Q: The target is bacterial large ribosomal subunit protein bL17: MRHKSSKLGFGKSAAYRKALMRELAASLVLHEKIETTVTKAKALRPYAERLVTLAKVDSVAARRKADRSIARKPALKKLFEVIGPKYKNRPGGYLRIRKTGQRAGDSGEQAIISFV

The starting design is an antibody Fv: VH: QVQLVQSGAEVKKPGASVKVSCKASGYIFVALDIHWVRQAPGQGLEWMGYIGPLDGKTNYHQNFKDRVTMTRDTSISTAYMELSRLRSDDTAVYYCARGFDTDPDSGAMGPWGQGTTVTVSS VL: DIVMSQSPSSLSASVGDRVTITCKSSQSLYDSDKGIKRLAWYQQKPGKSPKLLIYWASKRASGVPDRFSGSGSGTDFTLTISSLQPEDFATYYCQQDYDTVTFGQGTKLEIK

Backbone model:
């Protein structure tokens, strides 16, 4: 019978992973540029791009829908009041991923995800 | 630059408590666990446990579970480790260390804080 | 706890030497669900924090020189330094994360 190893990554629920994505999206909107693993950046890009598209039209319904997918009220506010208007006339591709070169030996493969 | 900066050295008497802080910067604090590891003078590394900053859940080594409390304040990206009922054999350097950022997750650790010396003497 | 035994406890070597340090666990460290070996190697210099060298038994952390390599499976693991440099004189620890976390007792590498 396999014993449980380190708690990192094991047993993490779908709810936990959703909460983490909500926080990553909030951090990206608030700072407009974040650094994380290549895998997390690739997952975050389509997730966050859907939020930008939603935020192009500011309504009570759109804010309620986006609120389920982005943490923190200041991030939600910035998404609709700054980010959405900034990209209103762009048909998509609001985010880019750039793999960073060598970092200190403290991380696996890293990338910067940022707004274009 | 990912950095973990710990609070300063402490001198305590047996029976007291100590609370060490670990301020993180340069990454998304809630995304990765914080481990605590200690090292007695001239000895090896001893794992004490970790905290997940997103949900605040902890996993303590059995040797410490009744004396250690790990907490965090996400508003200032800071983790804390409190050890109560101190004994002279708790004299050590206490490190915080971030979980190594990989997929799949690893229980390896890096970067590490600079360490906090806790001296327990009567 | 999984016991981690390192050998040797200390050794002396010269710049340019090939050095091998071994680590033996009291049970297998292979995580079949993830397909990884849950073994890491750290370097620690006096008065400094540990630095991760190797994770998953053989994967070099970013920025670690390629003279460091890890190998092994099951319960038997090695760290090899192919051509020792002056900055490599330190204490080395192995670490498992298969069931909680434990470290080996360390191997002190000294200049001859």
């Amino acid at each position: 019978m396999r014993h449980k190893s380190s708690k990192l990554g094991f047993g993490k629920s779908a709810a936990y992973r959703k909460a983490l994505m909500r926080e990553l999206a909030a951090s990206l909107v608030l700072h407009e540029k974040i650094e994380t693993t290549v895998t997390k950046a690739k997952a975050l890009r389509p997730y966050a791009e859907r939020l930008v598209t939603l935020a192009k039209v500011d309504s009570v319904a759109a804010r309620r829908k986006a609120d389920r997918s982005i943490a923190r009220k200041p991030a939600l506010k910035k998404l609709f009041e700054v980010i959405g208007p900034k990209y209103k006339n762009r048909p998509g591709g609001y985010l880019r991923i750039r793999k960073t070169g060598q970092r200190a030996g403290d991380s696996g493969e890293q990338a910067i995800i940022s707004f274009v | 630059q990912v950095q973990l900066v710990q609070s300063g050295a402490e001198v305590k008497k047996p029976g007291a408590s100590v609370k060490v802080s670990c301020k993180a910067s340069g990454y998304i604090f809630v995304a990765l666990d914080i481990h605590w590891v200690r090292q007695a003078p001239g000895q090896g590394l001893e794992w004490m446990g970790y905290i997940g900053p997103l949900d605040g859940k902890t996993n303590y080594h059995q040797n410490f579970k009744d004396r250690v409390t790990m907490t965090r304040d996400t508003s200032i990206s800071t983790a804390y480790m409190e050890l109560s009922r101190l004994r002279s054999d708790d004299t050590a350097v206490y490190y915080c260390a971030r979980g190594f950022d990989t997929d799949p997750d690893s229980g390896a650790m890096g970067p590490w804080g600079q360490g906090t010396t806790v001296t327990v003497s009567s | 706890d999984i016991v981690m035994s390192q050998s040797p406890s200390s050794l002396s070597a010269s710049v340019g030497d090939r050095v091998t340090i071994t680590c033996k666990s009291s049970q297998s460290l292979y995580d079949s669900d993830k397909g990884i070996k849950r073994l890491a190697w750290y370097q620690q210099k006096p008065g400094k924090s540990p630095k991760l060298l190797i994770y998953w038994a053989s994967k070099r952390a970013s920025g670690v020189p390629d003279r460091f390599s890890g190998s092994g499976s099951g319960t038997d693991f090695t760290l090899t330094i192919s051509s020792l440099q002056p900055e490599d004189f330190a204490t080395y620890y192995c670490q498992q994360d298969y069931d909680t976390v434990t470290f080996g007792q360390g191997t002190k590498l000294e200049i001859k």

How does it sit?

A: Numbering is sequential along each chain; H: and L: mark the heavy and light chains, and unprefixed residues are the target's. H:I28, H:V30 and H:L54 lie against helical residues from Y16 to S27. In CDR-H3, H:F100 covers the D106–G108 loop, while H:D101 and H:D103 form salt bridges with K40. The light chain reaches S5, R103 and G105. All structures and binding outcomes here are predictions, with no measurements behind them.

Q: What does G to V at position H:52 do?

A: Computed binding goes up, making this the current lead. Glycine has no steady contact, whereas valine rests against Y16, which H:D55 releases. Nonpolar cover probably suits that ring.

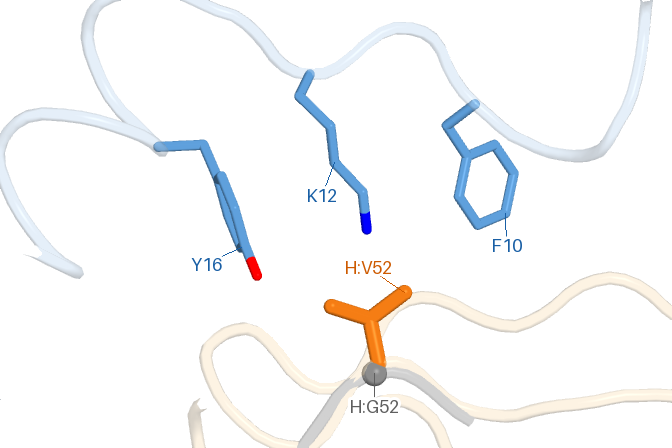
G to V at position H:52 near F10, K12 and Y16, with the old side chain gray, the new orange and target residues blue. Dashes in these pictures mark polar contacts in a single prediction; the discussion ignores those that don't recur across predictions.

Q: And A to Y at position H:31 with Y to V at position H:50?

A: The calculation disfavors the pair. H:Y31 leans on L20 and L24, where alanine makes little contact. H:V50 touches F10 but lacks tyrosine's hydrogen bonds to the G9 and F10 backbone, a possible cost.

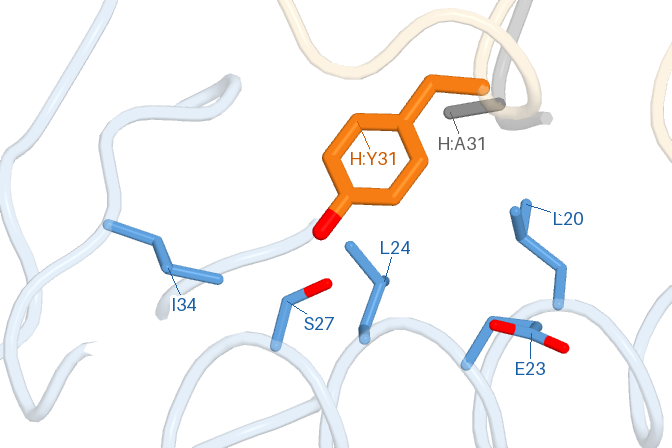
A to Y at position H:31, with L20, E23, L24, S27 and I34.

Q: What about D to M at position H:55 and D to L at position H:103?

A: A predicted loss. Methionine settles against Y16, but leucine keeps only T39, surrendering the T37 hydrogen bond and K40 salt bridge. That patch seems to prefer a polar partner.

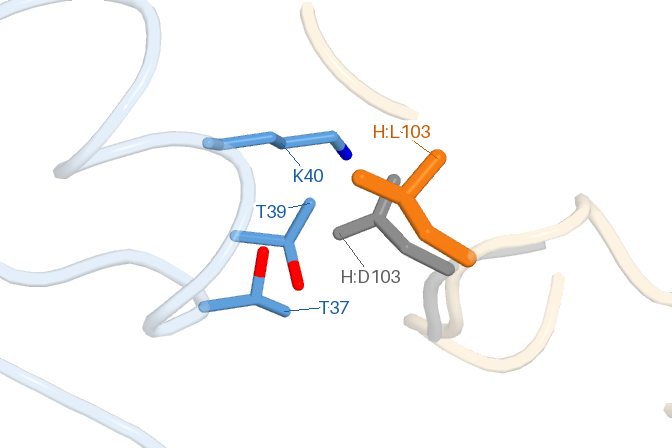
D to L at position H:103, with T37, T39 and K40.

Q: How does D to Y at position L:97 fare?

A: Computed binding is about level, so the current lead stays. The backbone bond to S6 survives, contact with L8 goes, and neighboring H-bonding extends from L:Y98 to K4.

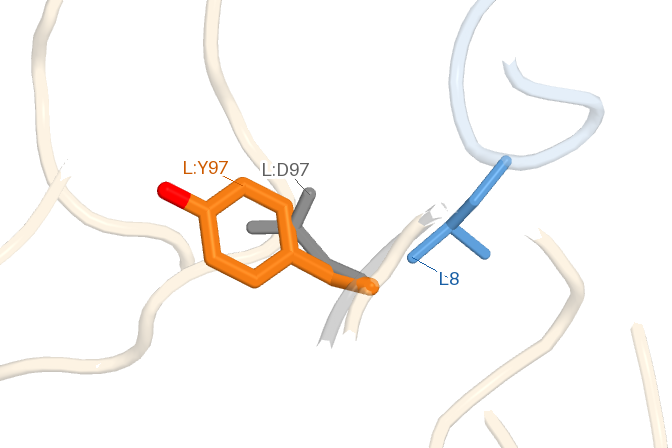
D to Y at position L:97, beside L8.

Q: And Y to L at both positions L:30 and L:98?

A: Little predicted change, and neither is kept. L:L30 grazes K4, while L:L98 replaces faint contacts with packing against K4 and S5 and a backbone bond to K7. Extra contacts need not help.

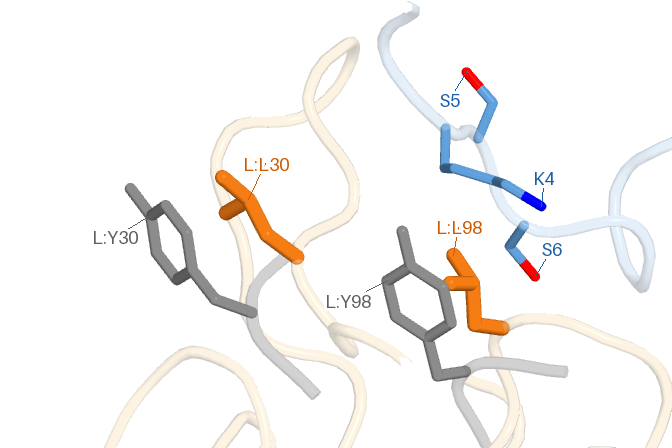
Y to L at positions L:30 and L:98, with K4, S5 and S6.

Q: What of D to P at position H:103, D to G at position L:31 and Y to L at position L:98?

A: This is expected to be a much weaker binder. Proline loses T37 and K40, and glycine loses S5, although leucine again bonds to K7. Either aspartate's removal could be responsible.

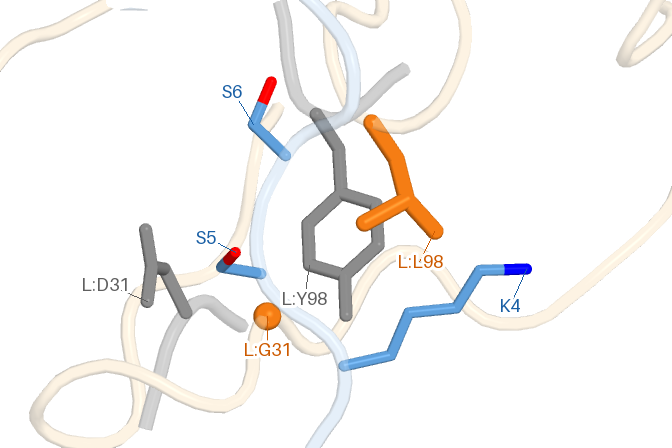
Y to L at position L:98 and D to G at position L:31, with K4, S5 and S6.

Q: And A to E at position H:31, S to G at position L:62 and Y to L at position L:98?

A: A predicted gain, and all three enter the current lead. Unlike alanine, glutamate lies firmly along L20 and L24, hydrogen-bonds to T36 and forms a salt bridge with K40. L:G62 releases Q102 but keeps its G105 backbone bond; L:L98 bonds to K7. The charge pairing plausibly helps, though no trial isolates it.

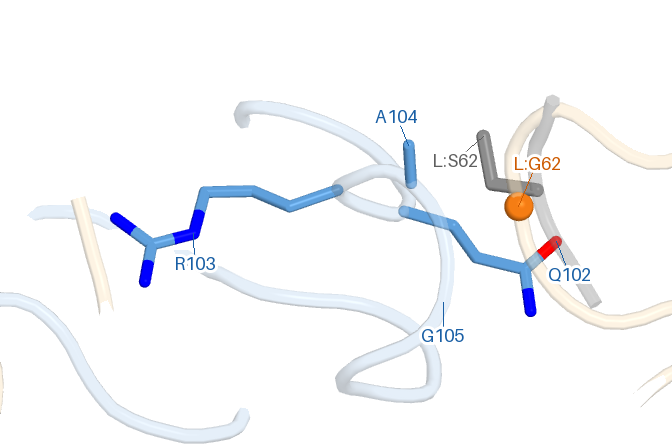
S to G at position L:62, with Q102 through G105.

Q: What follows from I to K at position L:36?

A: Computed binding goes down. Neither residue steadily touches the target, and scattered rearrangements of heavy-chain contacts offer no clear explanation.

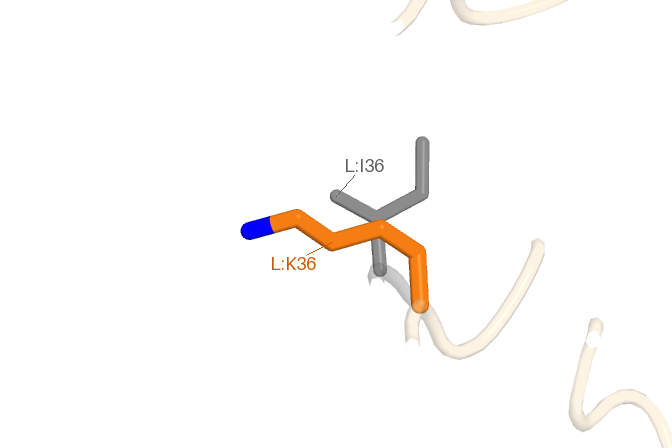
I to K at position L:36, with no target residue close enough to draw.

Q: And T to G at position L:100?

A: The prediction is essentially unchanged, so threonine stays. Glycine turns a glancing L8 contact into a backbone hydrogen bond, but the pose shifts and CDR-H3 loses bonds to D106 and G108, perhaps offsetting it.

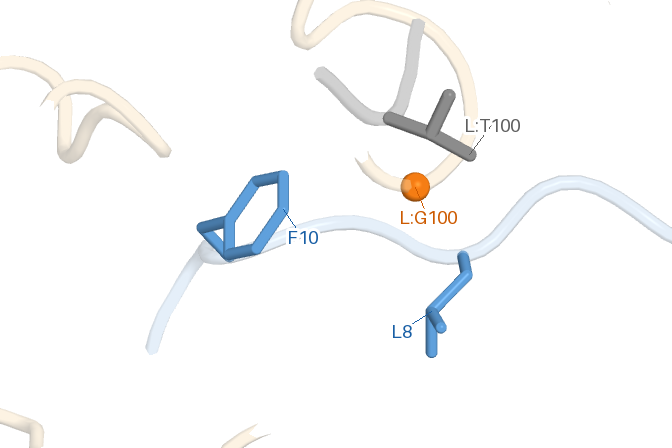
T to G at position L:100, with L8 and F10.

Q: How about D to S at position H:105, D to G at position L:31 and G to S at position L:62?

A: The combination is disfavored by the calculation. H:S105 picks up F10, but L:G31 abandons S5 and L:S62 loses the G105 backbone bond. Those losses may outweigh the new contact.

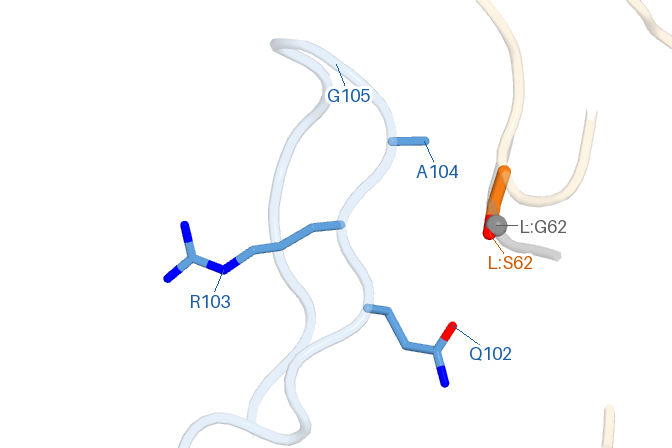
G to S at position L:62, with Q102 through G105.

Q: What does S to K at position L:32 bring?

A: A predicted loss. Serine has no steady contact and lysine only brushes M1, while H:D103 loses its T37 hydrogen bond. Positive charge may suit the target's basic N-terminus poorly.

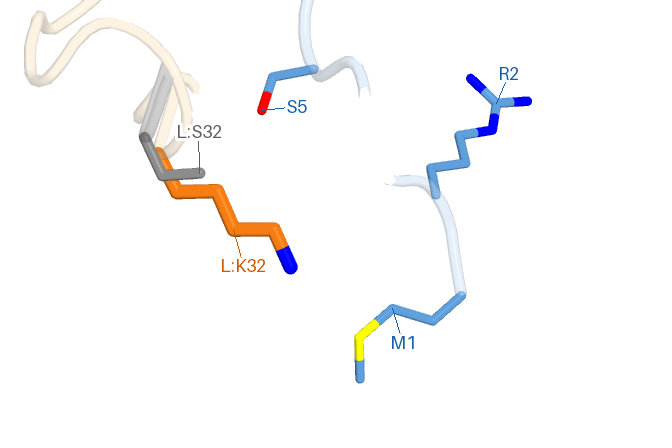
S to K at position L:32, the old binder overlaid on the new pose, with M1, R2 and S5.

Q: And S to D at position L:32, G to F at position L:62 and D to S at position L:97?

A: A weaker binder is expected. Aspartate adds contacts with target H3 and K4, phenylalanine spreads over Q102–A104, and the backbone bonds to G105 and S6 persist. The contacts do not explain this result.

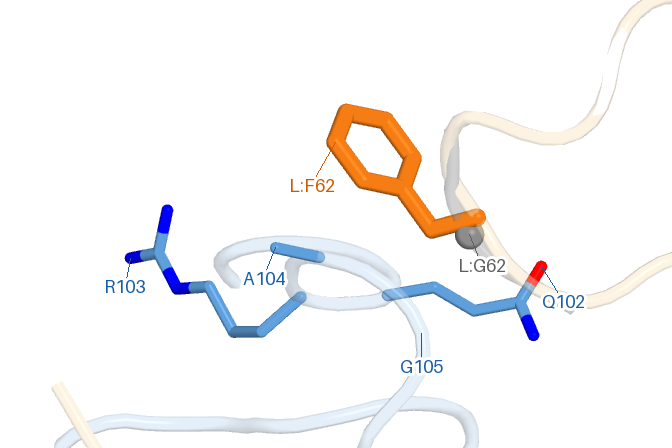
G to F at position L:62, with Q102 through G105.

Q: What about V to L at position H:30 with Y to F at position L:30?

A: Computed binding falls. Leucine meets E23 as valine does, and phenylalanine merely skims K4. Elsewhere H:E31 leaves L20 and CDR-H3 contacts rearrange, so the cost may be indirect.

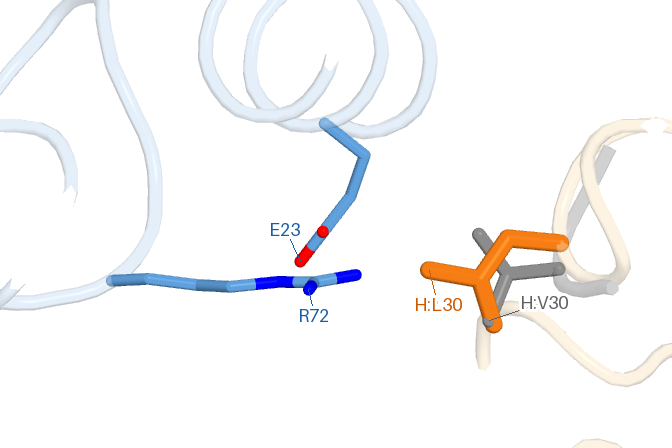
V to L at position H:30, with E23 and R72.

Q: And D to H at position H:101 with T to G at position L:100?

A: The calculation favors this pair, which joins the current lead. Histidine gives up the K40 salt bridge but retains S107, G108 and Q110, adding contact with T36 and T37 and a backbone bond to D106. H:E31 still pairs with K40, perhaps making the aspartate dispensable. L:G100 bonds to the L8 backbone. Since that mutation alone changes little, histidine probably drives the gain, alone or in cooperation with it.

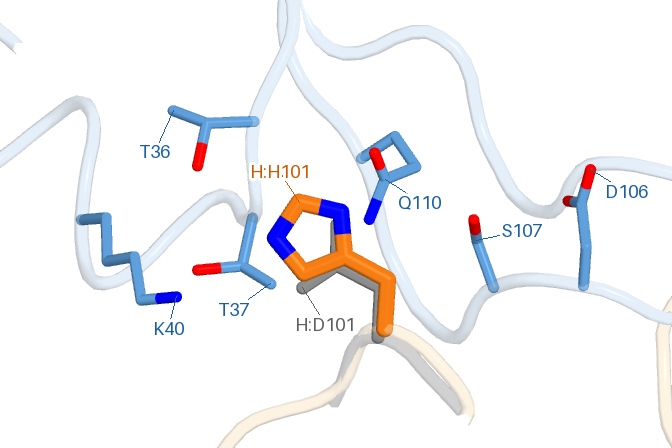
D to H at position H:101, with T36, T37, K40, D106, S107 and Q110.

Q: How do G to K at position H:110 and G to M at position L:100 fare?

A: Computed binding drops. Lysine, like glycine, only grazes G105 and D106. Methionine loses the L8 backbone bond, the pose shifts, and H:H35 and H:W47 release F10 and L8, suggesting crowding.

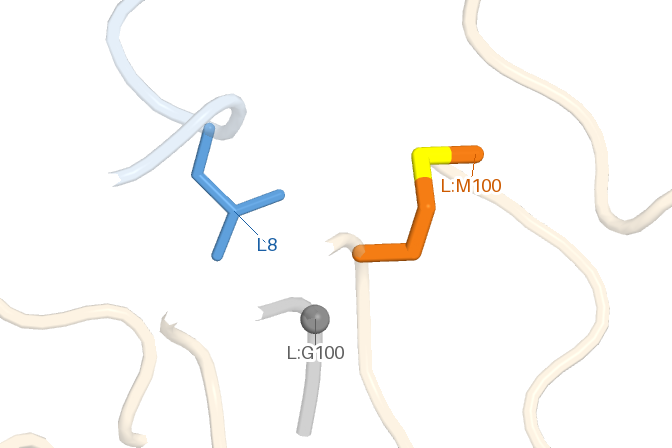
G to M at position L:100, beside L8.

Q: What of F to T at position H:100, D to Y at position H:103 and D to F at position H:105?

A: A large predicted loss. Threonine holds only S107, where phenylalanine spans G105–G108. H:Y103 loses T37 and T39, and H:F105 remains marginal. Weakening two CDR-H3 anchors together probably explains it.

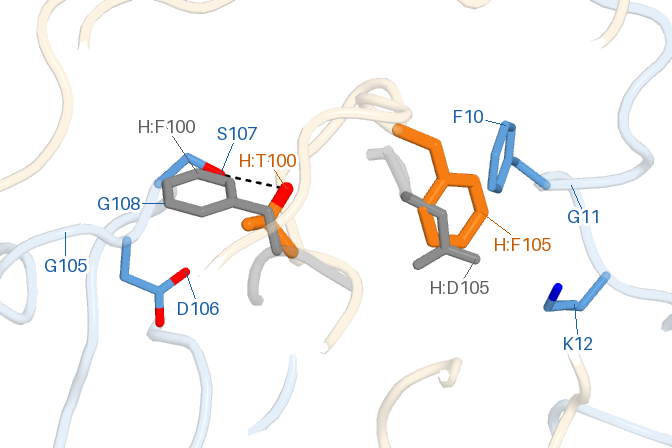
F to T at position H:100 and D to F at position H:105, with F10–K12 and G105–G108.

Q: And I to S at position H:28, V to N at position H:30 and P to K at position H:111?

A: The calculation strongly disfavors them. Serine loses I34 and scarcely reaches S27. Asparagine swaps packing against E23 for a hydrogen bond, and lysine trades D106 contact for a bond to the A104 backbone. These polar links seem poor substitutes for nonpolar fit.

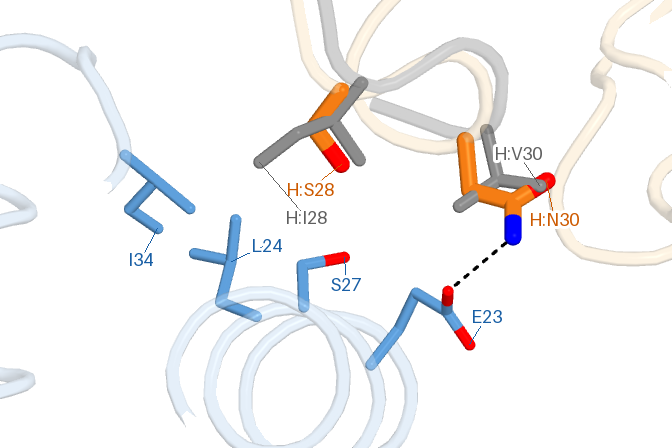
V to N at position H:30 and I to S at position H:28, with E23, L24, S27 and I34.

Q: Which design is best overall?

A: The lead that gains H:H101 and L:G100: VH: QVQLVQSGAEVKKPGASVKVSCKASGYIFVELDIHWVRQAPGQGLEWMGYIVPLDGKTNYHQNFKDRVTMTRDTSISTAYMELSRLRSDDTAVYYCARGFHTDPDSGAMGPWGQGTTVTVSS VL: DIVMSQSPSSLSASVGDRVTITCKSSQSLYDSDKGIKRLAWYQQKPGKSPKLLIYWASKRAGGVPDRFSGSGSGTDFTLTISSLQPEDFATYYCQQDLDGVTFGQGTKLEIK

It also carries H:E31, H:V52, L:G62 and L:L98. It is expected to be a much stronger binder than the start, and its interface is confidently modelled.

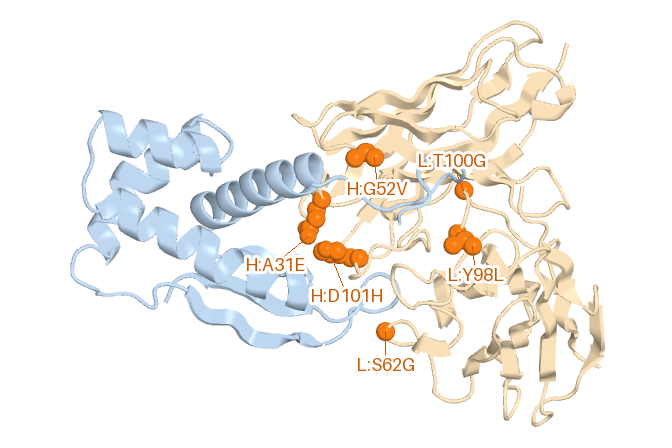
The final complex, target pale blue and binder pale orange, with side chains that differ from the start as orange spheres.

Q: What does this target want from a binder?

A: The predictions favor nonpolar side chains along the Y16–S27 helical face: valine at H:52, the only gain from a lone mutation, alongside H:I28, H:V30 and H:L54. Around T36, T37 and K40, they favor acids at H:31 and H:103 and histidine at H:101. The G105–G108 loop appears to want an aromatic ring at H:100 and proline at H:111, while glycines at L:62 and L:100 supply backbone bonds to G105 and L8.

The calculation disfavors lysine at L:32 or L:36, and combinations that remove H:Y50 or H:D103, make H:28 and H:30 polar, or put bulk at L:62 or L:100. Because those mutations come in groups, their individual costs remain inferences.